The target is a DUF2693 domain-containing protein from Cytophagales.

Target sequence: MNKLTNQDRSQVFSTAWSVLPDCTNFAEALRKAWASYKLRKAMNEGIVAFVYRKKDGSFRPAAGTLQLDLLHTDYTPKSEREPQLSVLTYFDAQRMDWRSCKVANLLLAA

Starting antibody Fv, with heavy (HC) and light (LC) chains each numbered sequentially: VH: EVKLVESGPELKKPGETVKISCKASGFTFTDYYMNWVKQAPGKGLKWMGWIEAITGKPTYADDFKGRFAFSLETSASTAYLQINNLKNEDTATYFCARQDNPFTYLDYWGQGTTLTVSS VL: DIVMTQAPATLSVTPGDRVSLSCRASQSVGALLYWYQQKSHESPRLLLKYAKKPESGIPSRFSGSGSGSDFTLTINSVEPEDVGMYYCQNSRSTPLTFGGGTKLEIK

Predicted starting complex, target first:
Amino acid sequence: MNKLTNQDRSQVFSTAWSVLPDCTNFAEALRKAWASYKLRKAMNEGIVAFVYRKKDGSFRPAAGTLQLDLLHTDYTPKSEREPQLSVLTYFDAQRMDWRSCKVANLLLAA
Amino acid sequence: EVKLVESGPELKKPGETVKISCKASGFTFTDYYMNWVKQAPGKGLKWMGWIEAITGKPTYADDFKGRFAFSLETSASTAYLQINNLKNEDTATYFCARQDNPFTYLDYWGQGTTLTVSS
Amino acid sequence: DIVMTQAPATLSVTPGDRVSLSCRASQSVGALLYWYQQKSHESPRLLLKYAKKPESGIPSRFSGSGSGSDFTLTINSVEPEDVGMYYCQNSRSTPLTFGGGTKLEIK
């Protein structure tokens, strides 16, 4: 994550506005939006560890990637439209399938 | 060049304490987990746990929840393994190893520290 | 805990042989399975990432297959320098666990 573009900053702010209803304030929403941006960029380069809160309140440690040639050659997701900014969609290396979580539910690293 | 250099061999008696060091170079220390792996003479590899370099938070495998402590000196890019109240069964080679995140591999290993505990 | 079982315990071969080393997990680990080589009196060396992706500098004779709970390390044509221990290791969850190892030796 070497250099931010104006488009990158705009996407982060758009994400923050999108997740704000699920957050206590805009500062939290912005921190979550930043976390999701960093995760997506890192997932294009490998398998990334992160944690999110599930609906039942429990925490799920996840191994996620967007770089599918690390894992298999037989899986080709069909025509996926642009993912919603409020949802982090990733390929789960534990389950070997696509999963998603709400950006507002990400647990932030230090 | 990524390197992990462990402290030298130790000869100890039961009941003593040992502190093994693992000095890292060639990478950003706080981006990684530092793992400790035990290998008793003639035996396989046994994961002892890790310490997250950015937080200093250790995680121990069940067999190593007690007499074993992981710590860091971040300014020196060094991880430590301390073993208290040494027992003969602690005789082993102890490796440190670098890990990118909890779901990845151990890509660089120290040369190992041989510990002998005998009466 | 995820138990990793390797077979055979010892594999005695002639240089040039094609050999396969088995690793079975007690529950699915997806692709979070790694292979290491340990030569006598050395530290372990990472061979394969994600069950089948070679680490940089690993000879092409080493390959991996499998996913989930059944994995295989294949050495297409064994060389004398390949003598040593081979371990599989799971990173799906803590504790990280190693198999018991397969000793590869030359007849």
């Amino acid at each position: 994550m070497n250099k931010l573009t104006n488009q990158d900053r705009s996407q982060v702010f758009s994400t923050a506005w999108s997740v704000l209803p699920d957050c206590t304030n805009f500062a939290e929403a912005l921190r979550k939006a930043w976390a999701s941006y960093k995760l997506r960029k890192a997932m294009n380069e490998g398998i990334v560890a992160f944690v999110y809160r599930k609906k039942d309140g429990s925490f799920r440690p996840a191994a996620g990637t967007l770089q599918l040639d690390l894992l298999h050659t037989d899986y080709t997701p069909k025509s996926e439209r642009e993912p919603q900014l409020s949802v982090l969609t990733y390929f789960d290396a534990q389950r070997m399938d696509w999963r998603s979580c709400k950006v507002a539910n990400l647990l932030l690293a230090a | 060049e990524v390197k992990l250099v462990e402290s030298g061999p130790e000869l100890k008696k039961p009941g003593e304490t040992v502190k093994i060091s693992c000095k890292a170079s060639g990478f950003t220390f706080t981006d990684y987990y530092m793992n400790w792996v035990k290998q008793a003479p003639g035996k396989g590899l046994k994961w002892m746990g890790w310490i997250e370099a950015i937080t200093g938070k250790p995680t121990y495998a069940d067999d190593f929840k007690g007499r074993f402590a992981f710590s860091l000196e971040t300014s020196a890019s060094t991880a430590y393994l301390q073993i208290n109240n040494l027992k003969n069964e602690d005789t082993a080679t102890y490796f440190c190893a670098r890990q990118d995140n909890p779901f990845t591999y151990l890509d660089y290993w120290g040369q190992g520290t041989t510990l002998t505990v005998s009466s | 805990d995820i138990v990793m079982t390797q077979a055979p315990a010892t594999l005695s071969v002639t240089p040039g042989d094609r050999v396969s080393l088995s690793c079975r997990a007690s529950q699915s680990v997806g692709a979070l399975l790694y292979w290491y080589q340990q030569k006598s009196h050395e530290s372990p060396r990472l061979l394969l990432k994600y069950a089948k992706k070679p680490e940089s500098g690993i000879p092409s004779r080493f390959s991996g297959s499998g996913s989930g709970s059944d994995f295989t390390l294949t050495i297409n044509s064994v060389e004398p320098e390949d003598v040593g221990m081979y371990y599989c290791q799971n990173s799906r969850s803590t504790p990280l666990t190693f198999g018991g190892g397969t000793k590869l030796e030359i007849k």

All structures and outcomes here are computed predictions, and none has been measured by experiment.

Q: If you tried HC P102A with LC Y50S, what would you anticipate for binding?

A: A predicted decline from the starting design, which remains the incumbent, or best so far. LC Y50 in CDR-L2 rests against the hydrophobic target residues I47, L70 and L71, while HC P102 in CDR-H3 only grazes target A49. The variant has no reliable pose. Serine probably leaves that greasy patch uncovered, and alanine may loosen the loop, but their effects cannot be separated.

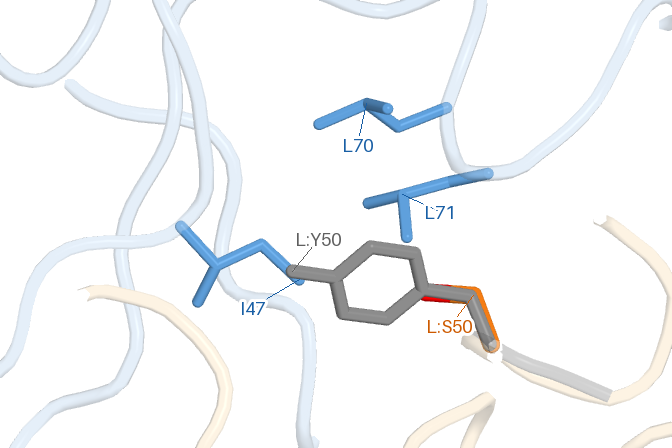
LC Y50S beside target I47, L70 and L71, with the old side chain gray, the new one orange and target residues blue. In every panel, a dashed line is a polar contact in that particular model; the text follows the consensus of the predictions, so the two can differ.

Q: Is LC Y50H harmful or helpful to the complex?

A: Harmful, by prediction. The tyrosine's contacts with target I47, L70 and L71 give way to an uncertain pose. Histidine keeps a ring but is smaller and more polar, which suggests that this patch needs a broad hydrophobic face.

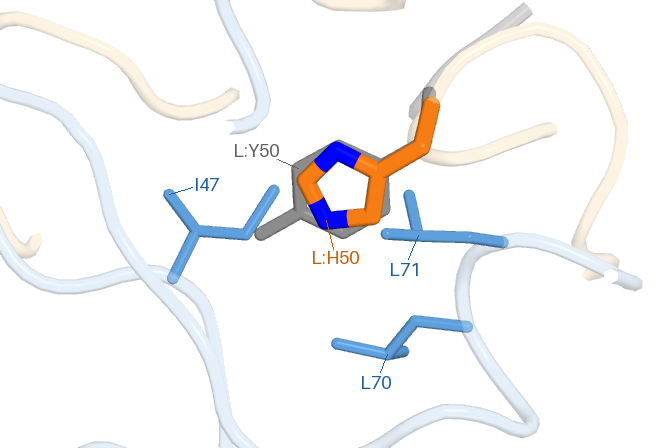
LC Y50H with target I47, L70 and L71.

Q: Is the variant with LC G30A and LC L32Y a stronger binder than the incumbent?

A: No, it is predicted to be weaker. In CDR-L1, LC G30 brushes target A93, Q94 and M96, and LC L32 lies against target A93 and Q94. The variant cannot be placed with confidence. Both swaps add bulk beside the same target loop, so crowding is plausible, though either could be responsible.

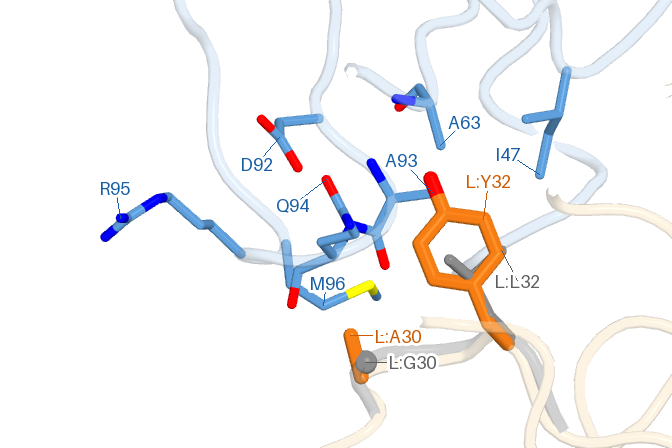
LC G30A and LC L32Y near target A93, Q94, R95 and M96.

Q: I need a binder at least as good as the incumbent. Does HC P102K clear that bar?

A: No, its predicted binding falls short. The proline makes only glancing contact with target A49, and the lysine variant has no dependable pose. So little contact hardly explains the decline. Proline may instead help shape CDR-H3, a role that neither lysine nor the earlier alanine would fill.

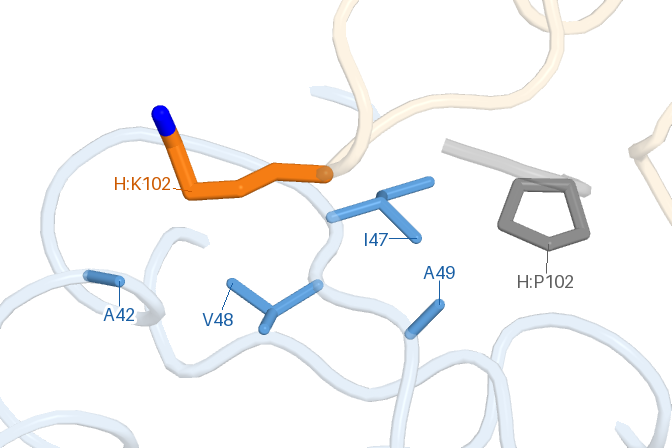
HC P102K near target I47, V48 and A49.

Q: Rate LC A31Y with LC Y50W: helps, hurts, or neutral?

A: It helps predicted binding greatly, and this design becomes the incumbent. LC A31 in CDR-L1 touched target M96 and shared a backbone-to-backbone hydrogen bond with target A93. Tyrosine keeps both, adds packing against target I47, L70 and A93, and hydrogen bonds to the backbone of target L70. LC W50 retains target I47 but trades L70 and L71 for A63.

The pose also shifts. HC P102 now meets target P61, while HC N101 loses its hydrogen bond to the target I47 backbone, HC F103 leaves target A49, and LC K53 leaves target L70. The larger aromatics plausibly cover the hydrophobic surface better, but the credit belongs to the pair.

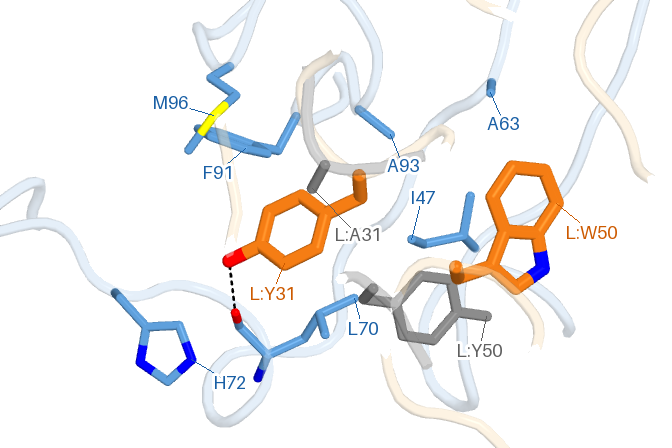
LC A31Y and LC Y50W with target I47, A63, L70, A93 and M96.

Q: Up, down, or flat: binding after LC G30R and LC R92E?

A: Sharply down, in the prediction. LC R92 in CDR-L3 leans on target Q94 and makes a backbone hydrogen bond with it, while LC G30 skims target A93, Q94 and M96. No trustworthy pose emerges for the variant. An arginine at LC 30 could crowd this loop or repel target R95, and glutamate at LC 92 could disturb the fit against target Q94. Neither swap is tested alone.

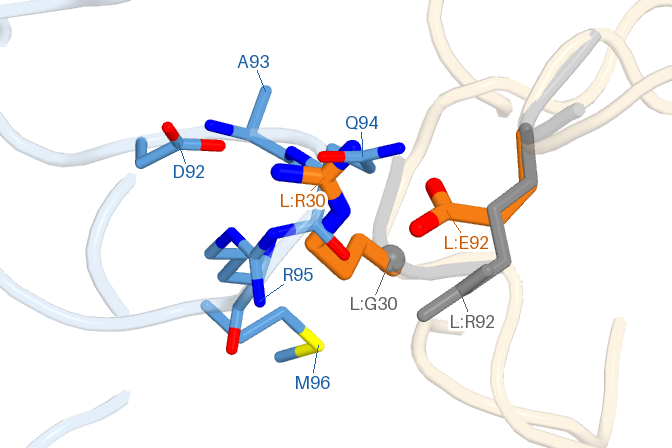
LC G30R and LC R92E beside target A93, Q94, R95 and M96.

Q: What would you expect for binding if you tried LC L32K?

A: A large predicted decline. Leucine sits against target A93 and Q94, whereas the lysine variant finds no convincing pose. The site probably suits a compact nonpolar side chain, and a charge there would be costly to shield from water.

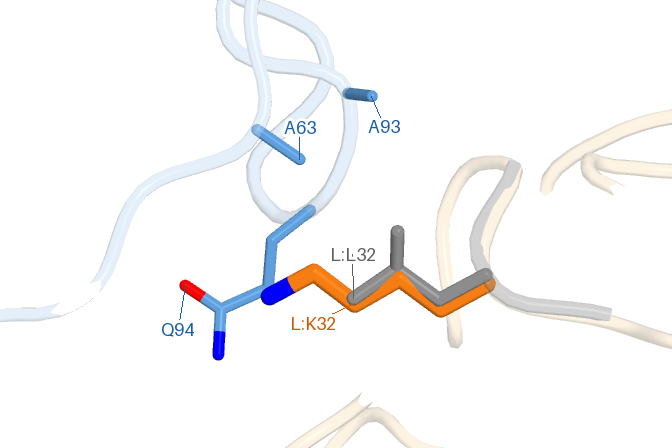
LC L32K with target A63, A93 and Q94.

Q: Is LC Y31F together with LC W50F harmful or helpful?

A: Very harmful to the modelled complex. LC Y31 contacts target I47, L70, A93 and M96, and LC W50 contacts target I47 and A63. With phenylalanine at both, the pose is unreliable. One swap removes the hydroxyl that can bond to the target L70 backbone, and the other shrinks the ring system. Either may matter, but aromatic character alone appears insufficient.

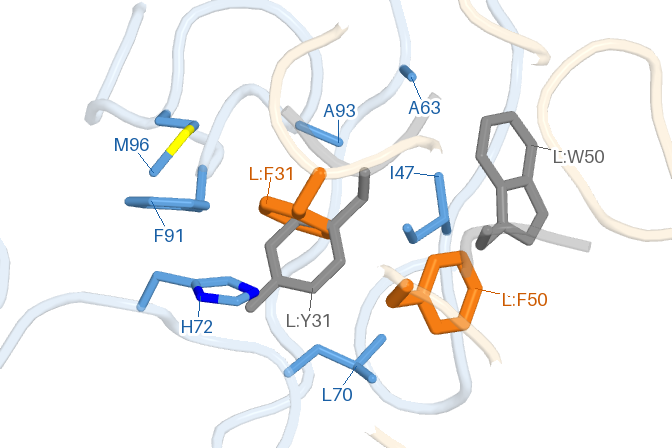
LC Y31F and LC W50F with target I47, A63, L70, A93 and M96.

Q: Is the HC F103Y variant a stronger binder than the incumbent?

A: No, it is computed to be much weaker. HC F103 in CDR-H3 lies on target P61, A62 and A63, a strand of small nonpolar residues, and also reaches target Q94. The tyrosine variant has no well-defined pose. Its added hydroxyl may lack either room or a hydrogen-bonding partner.

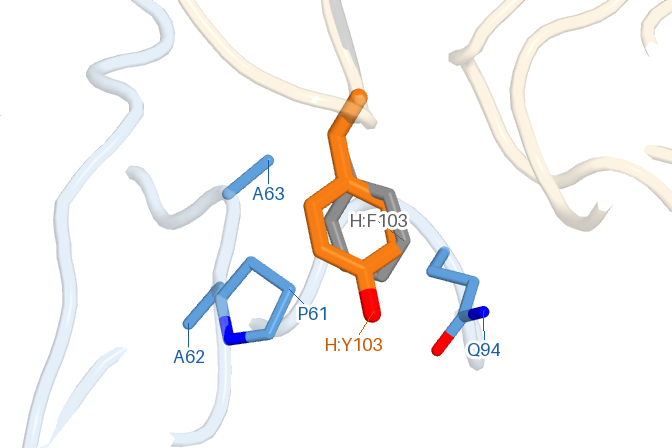
HC F103Y with target P61, A62, A63 and Q94.

Q: Does HC F103N clear the bar of at least matching the incumbent?

A: No, it is predicted to fall far short. The ring's contacts with target P61, A62, A63 and Q94 again give way to an uncertain pose. Asparagine is smaller than phenylalanine and tyrosine is larger, yet both add a polar group, so polarity is a likely shared problem.

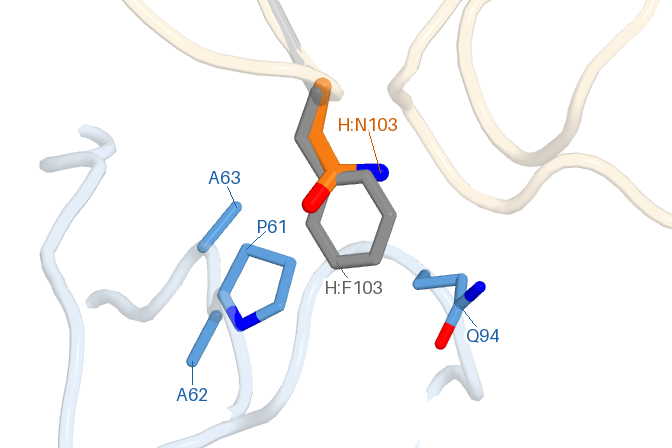
HC F103N with target P61, A62, A63 and Q94.

Q: Rate LC S28P with LC L32F: helps, hurts, or neutral?

A: It hurts predicted binding badly. LC S28 in CDR-L1 has no consistent target contact, LC L32 presses against target A93 and Q94, and the variant cannot be positioned reliably. Phenylalanine may be too bulky there, as tyrosine may have been, but proline could also bend the loop out of shape.

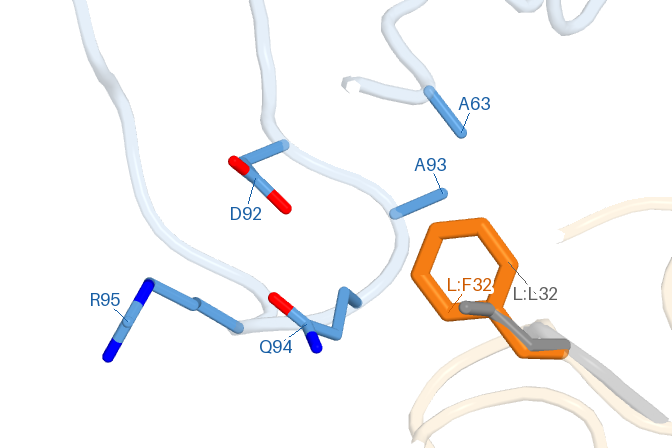
LC L32F near target A63, A93, Q94 and R95.

Q: Up, down, or flat: binding after LC V29Y and LC G30Y?

A: Far down, as computed. Both CDR-L1 residues lightly touch target A93 and Q94, with the glycine also brushing target M96, and the double tyrosine yields no credible pose. Light contact need not mean spare room. Every design that enlarges LC G30 fares worse, though always alongside another swap.

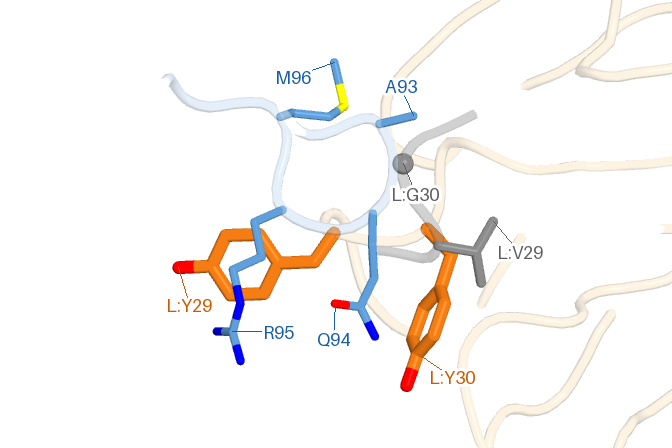
LC V29Y and LC G30Y beside target A93, Q94, R95 and M96.

Q: If you tried HC D31T, what would you anticipate for binding?

A: A predicted improvement, and the swap joins LC Y31 and LC W50 in the new incumbent. The aspartate in CDR-H1 has no lasting target contact, and threonine just grazes target A110. Elsewhere, LC Y31 stops packing against target L70 but keeps its hydrogen bond there. These contacts do not explain the gain, although removing a negative charge near the end of the target chain might contribute.

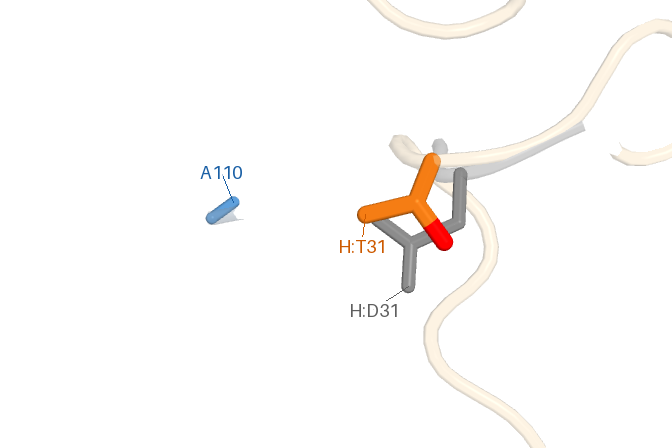
HC D31T beside target A110.

Q: Is LC Y31S harmful or helpful to the complex?

A: It is predicted to be very harmful. Tyrosine spans target I47, A93 and M96 and hydrogen bonds to the backbones of target L70 and A93. The serine variant adopts a different pose, in which this residue only touches target L70 and bonds with it backbone to backbone. Serine has a hydroxyl but apparently lacks the reach and surface to hold the original arrangement.

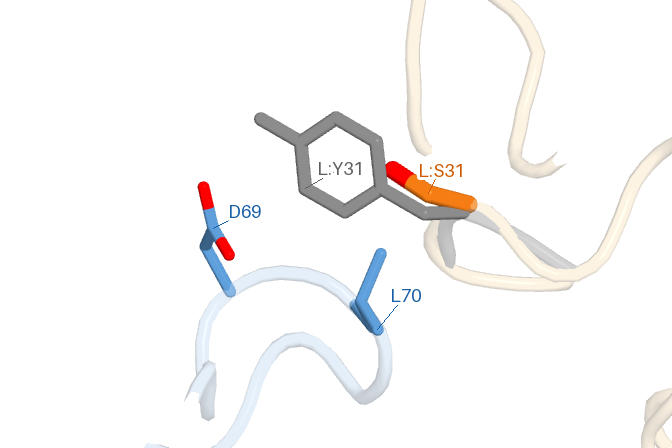
LC Y31S with target D69 and L70.

Q: Is the LC Y31L variant a stronger binder than the incumbent?

A: No, its modelled binding is far weaker. Leucine preserves the contacts with target I47 and M96 and the backbone bond with target A93. It loses the packing against target A93 and the hydrogen bond to target L70, and LC K52 also loses contact with target L70. Taken with the serine and phenylalanine designs, this suggests that the site needs both a ring and a hydroxyl at its tip.

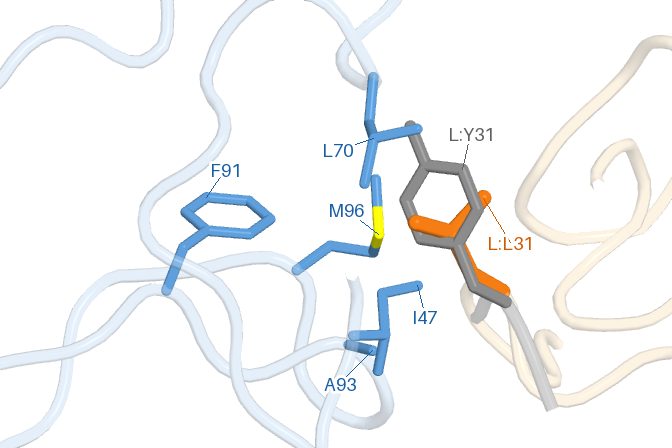
LC Y31L with target I47, L70, F91, A93 and M96.

Q: I need a binder at least as good as the incumbent. Does HC F103L clear that bar?

A: Yes, it is predicted to surpass it, and it becomes the incumbent. Leucine touches target P61, A62 and Q94, just as phenylalanine does in the outgoing incumbent. The only addition is LC R92 approaching target R95, a like-charge pairing that would not normally help. The contacts therefore leave the gain unexplained. Unlike tyrosine and asparagine, leucine stays fully nonpolar, and its smaller shape may fit the strand more easily.

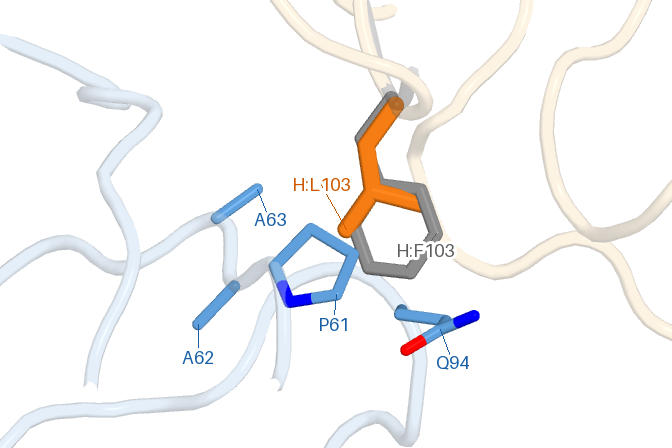
HC F103L with target P61, A62, A63 and Q94.

The best design overall carries HC D31T, HC F103L, LC A31Y and LC Y50W. It is predicted to bind far better than the start, with moderate confidence in the modelled interface.

Final sequence: VH: EVKLVESGPELKKPGETVKISCKASGFTFTTYYMNWVKQAPGKGLKWMGWIEAITGKPTYADDFKGRFAFSLETSASTAYLQINNLKNEDTATYFCARQDNPLTYLDYWGQGTTLTVSS VL: DIVMTQAPATLSVTPGDRVSLSCRASQSVGYLLYWYQQKSHESPRLLLKWAKKPESGIPSRFSGSGSGSDFTLTINSVEPEDVGMYYCQNSRSTPLTFGGGTKLEIK

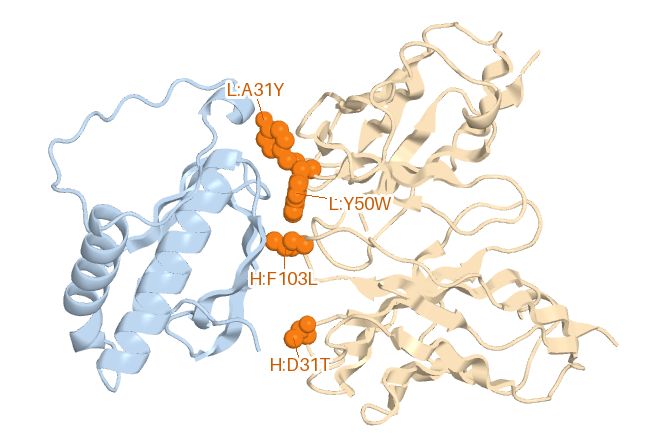
The final complex, with the target pale blue, the binder pale orange and the side chains that differ from the start as orange spheres.

Q: What does this target want from a binder?

A: The predictions favor broad hydrophobic coverage around target I47, supported by hydrogen bonds to the target's backbone. LC 31 does best as tyrosine, which lies against target I47 and A93 and bonds to the backbones of target L70 and A93. Its partner is a large aromatic at LC 50, where tryptophan covers target I47 and A63.

In CDR-H3, the predictions favor a nonpolar residue at HC 103, leucine ahead of phenylalanine, against target P61, A62 and Q94. HC P102 also meets target P61, and HC N101, never varied, touches target A49 and bonds to the target F50 backbone. LC L32 fits against target A93 and Q94, and LC R92 holds target Q94 despite the nearby target R95. At the edge, threonine is preferred to aspartate at HC 31.

The predictions disfavor polar groups at HC 103, lysine at HC 102 or LC 32, serine or leucine at LC 31, and histidine at LC 50. Extra bulk at LC 29, 30 and 32 also looks risky, though that evidence comes only from paired swaps.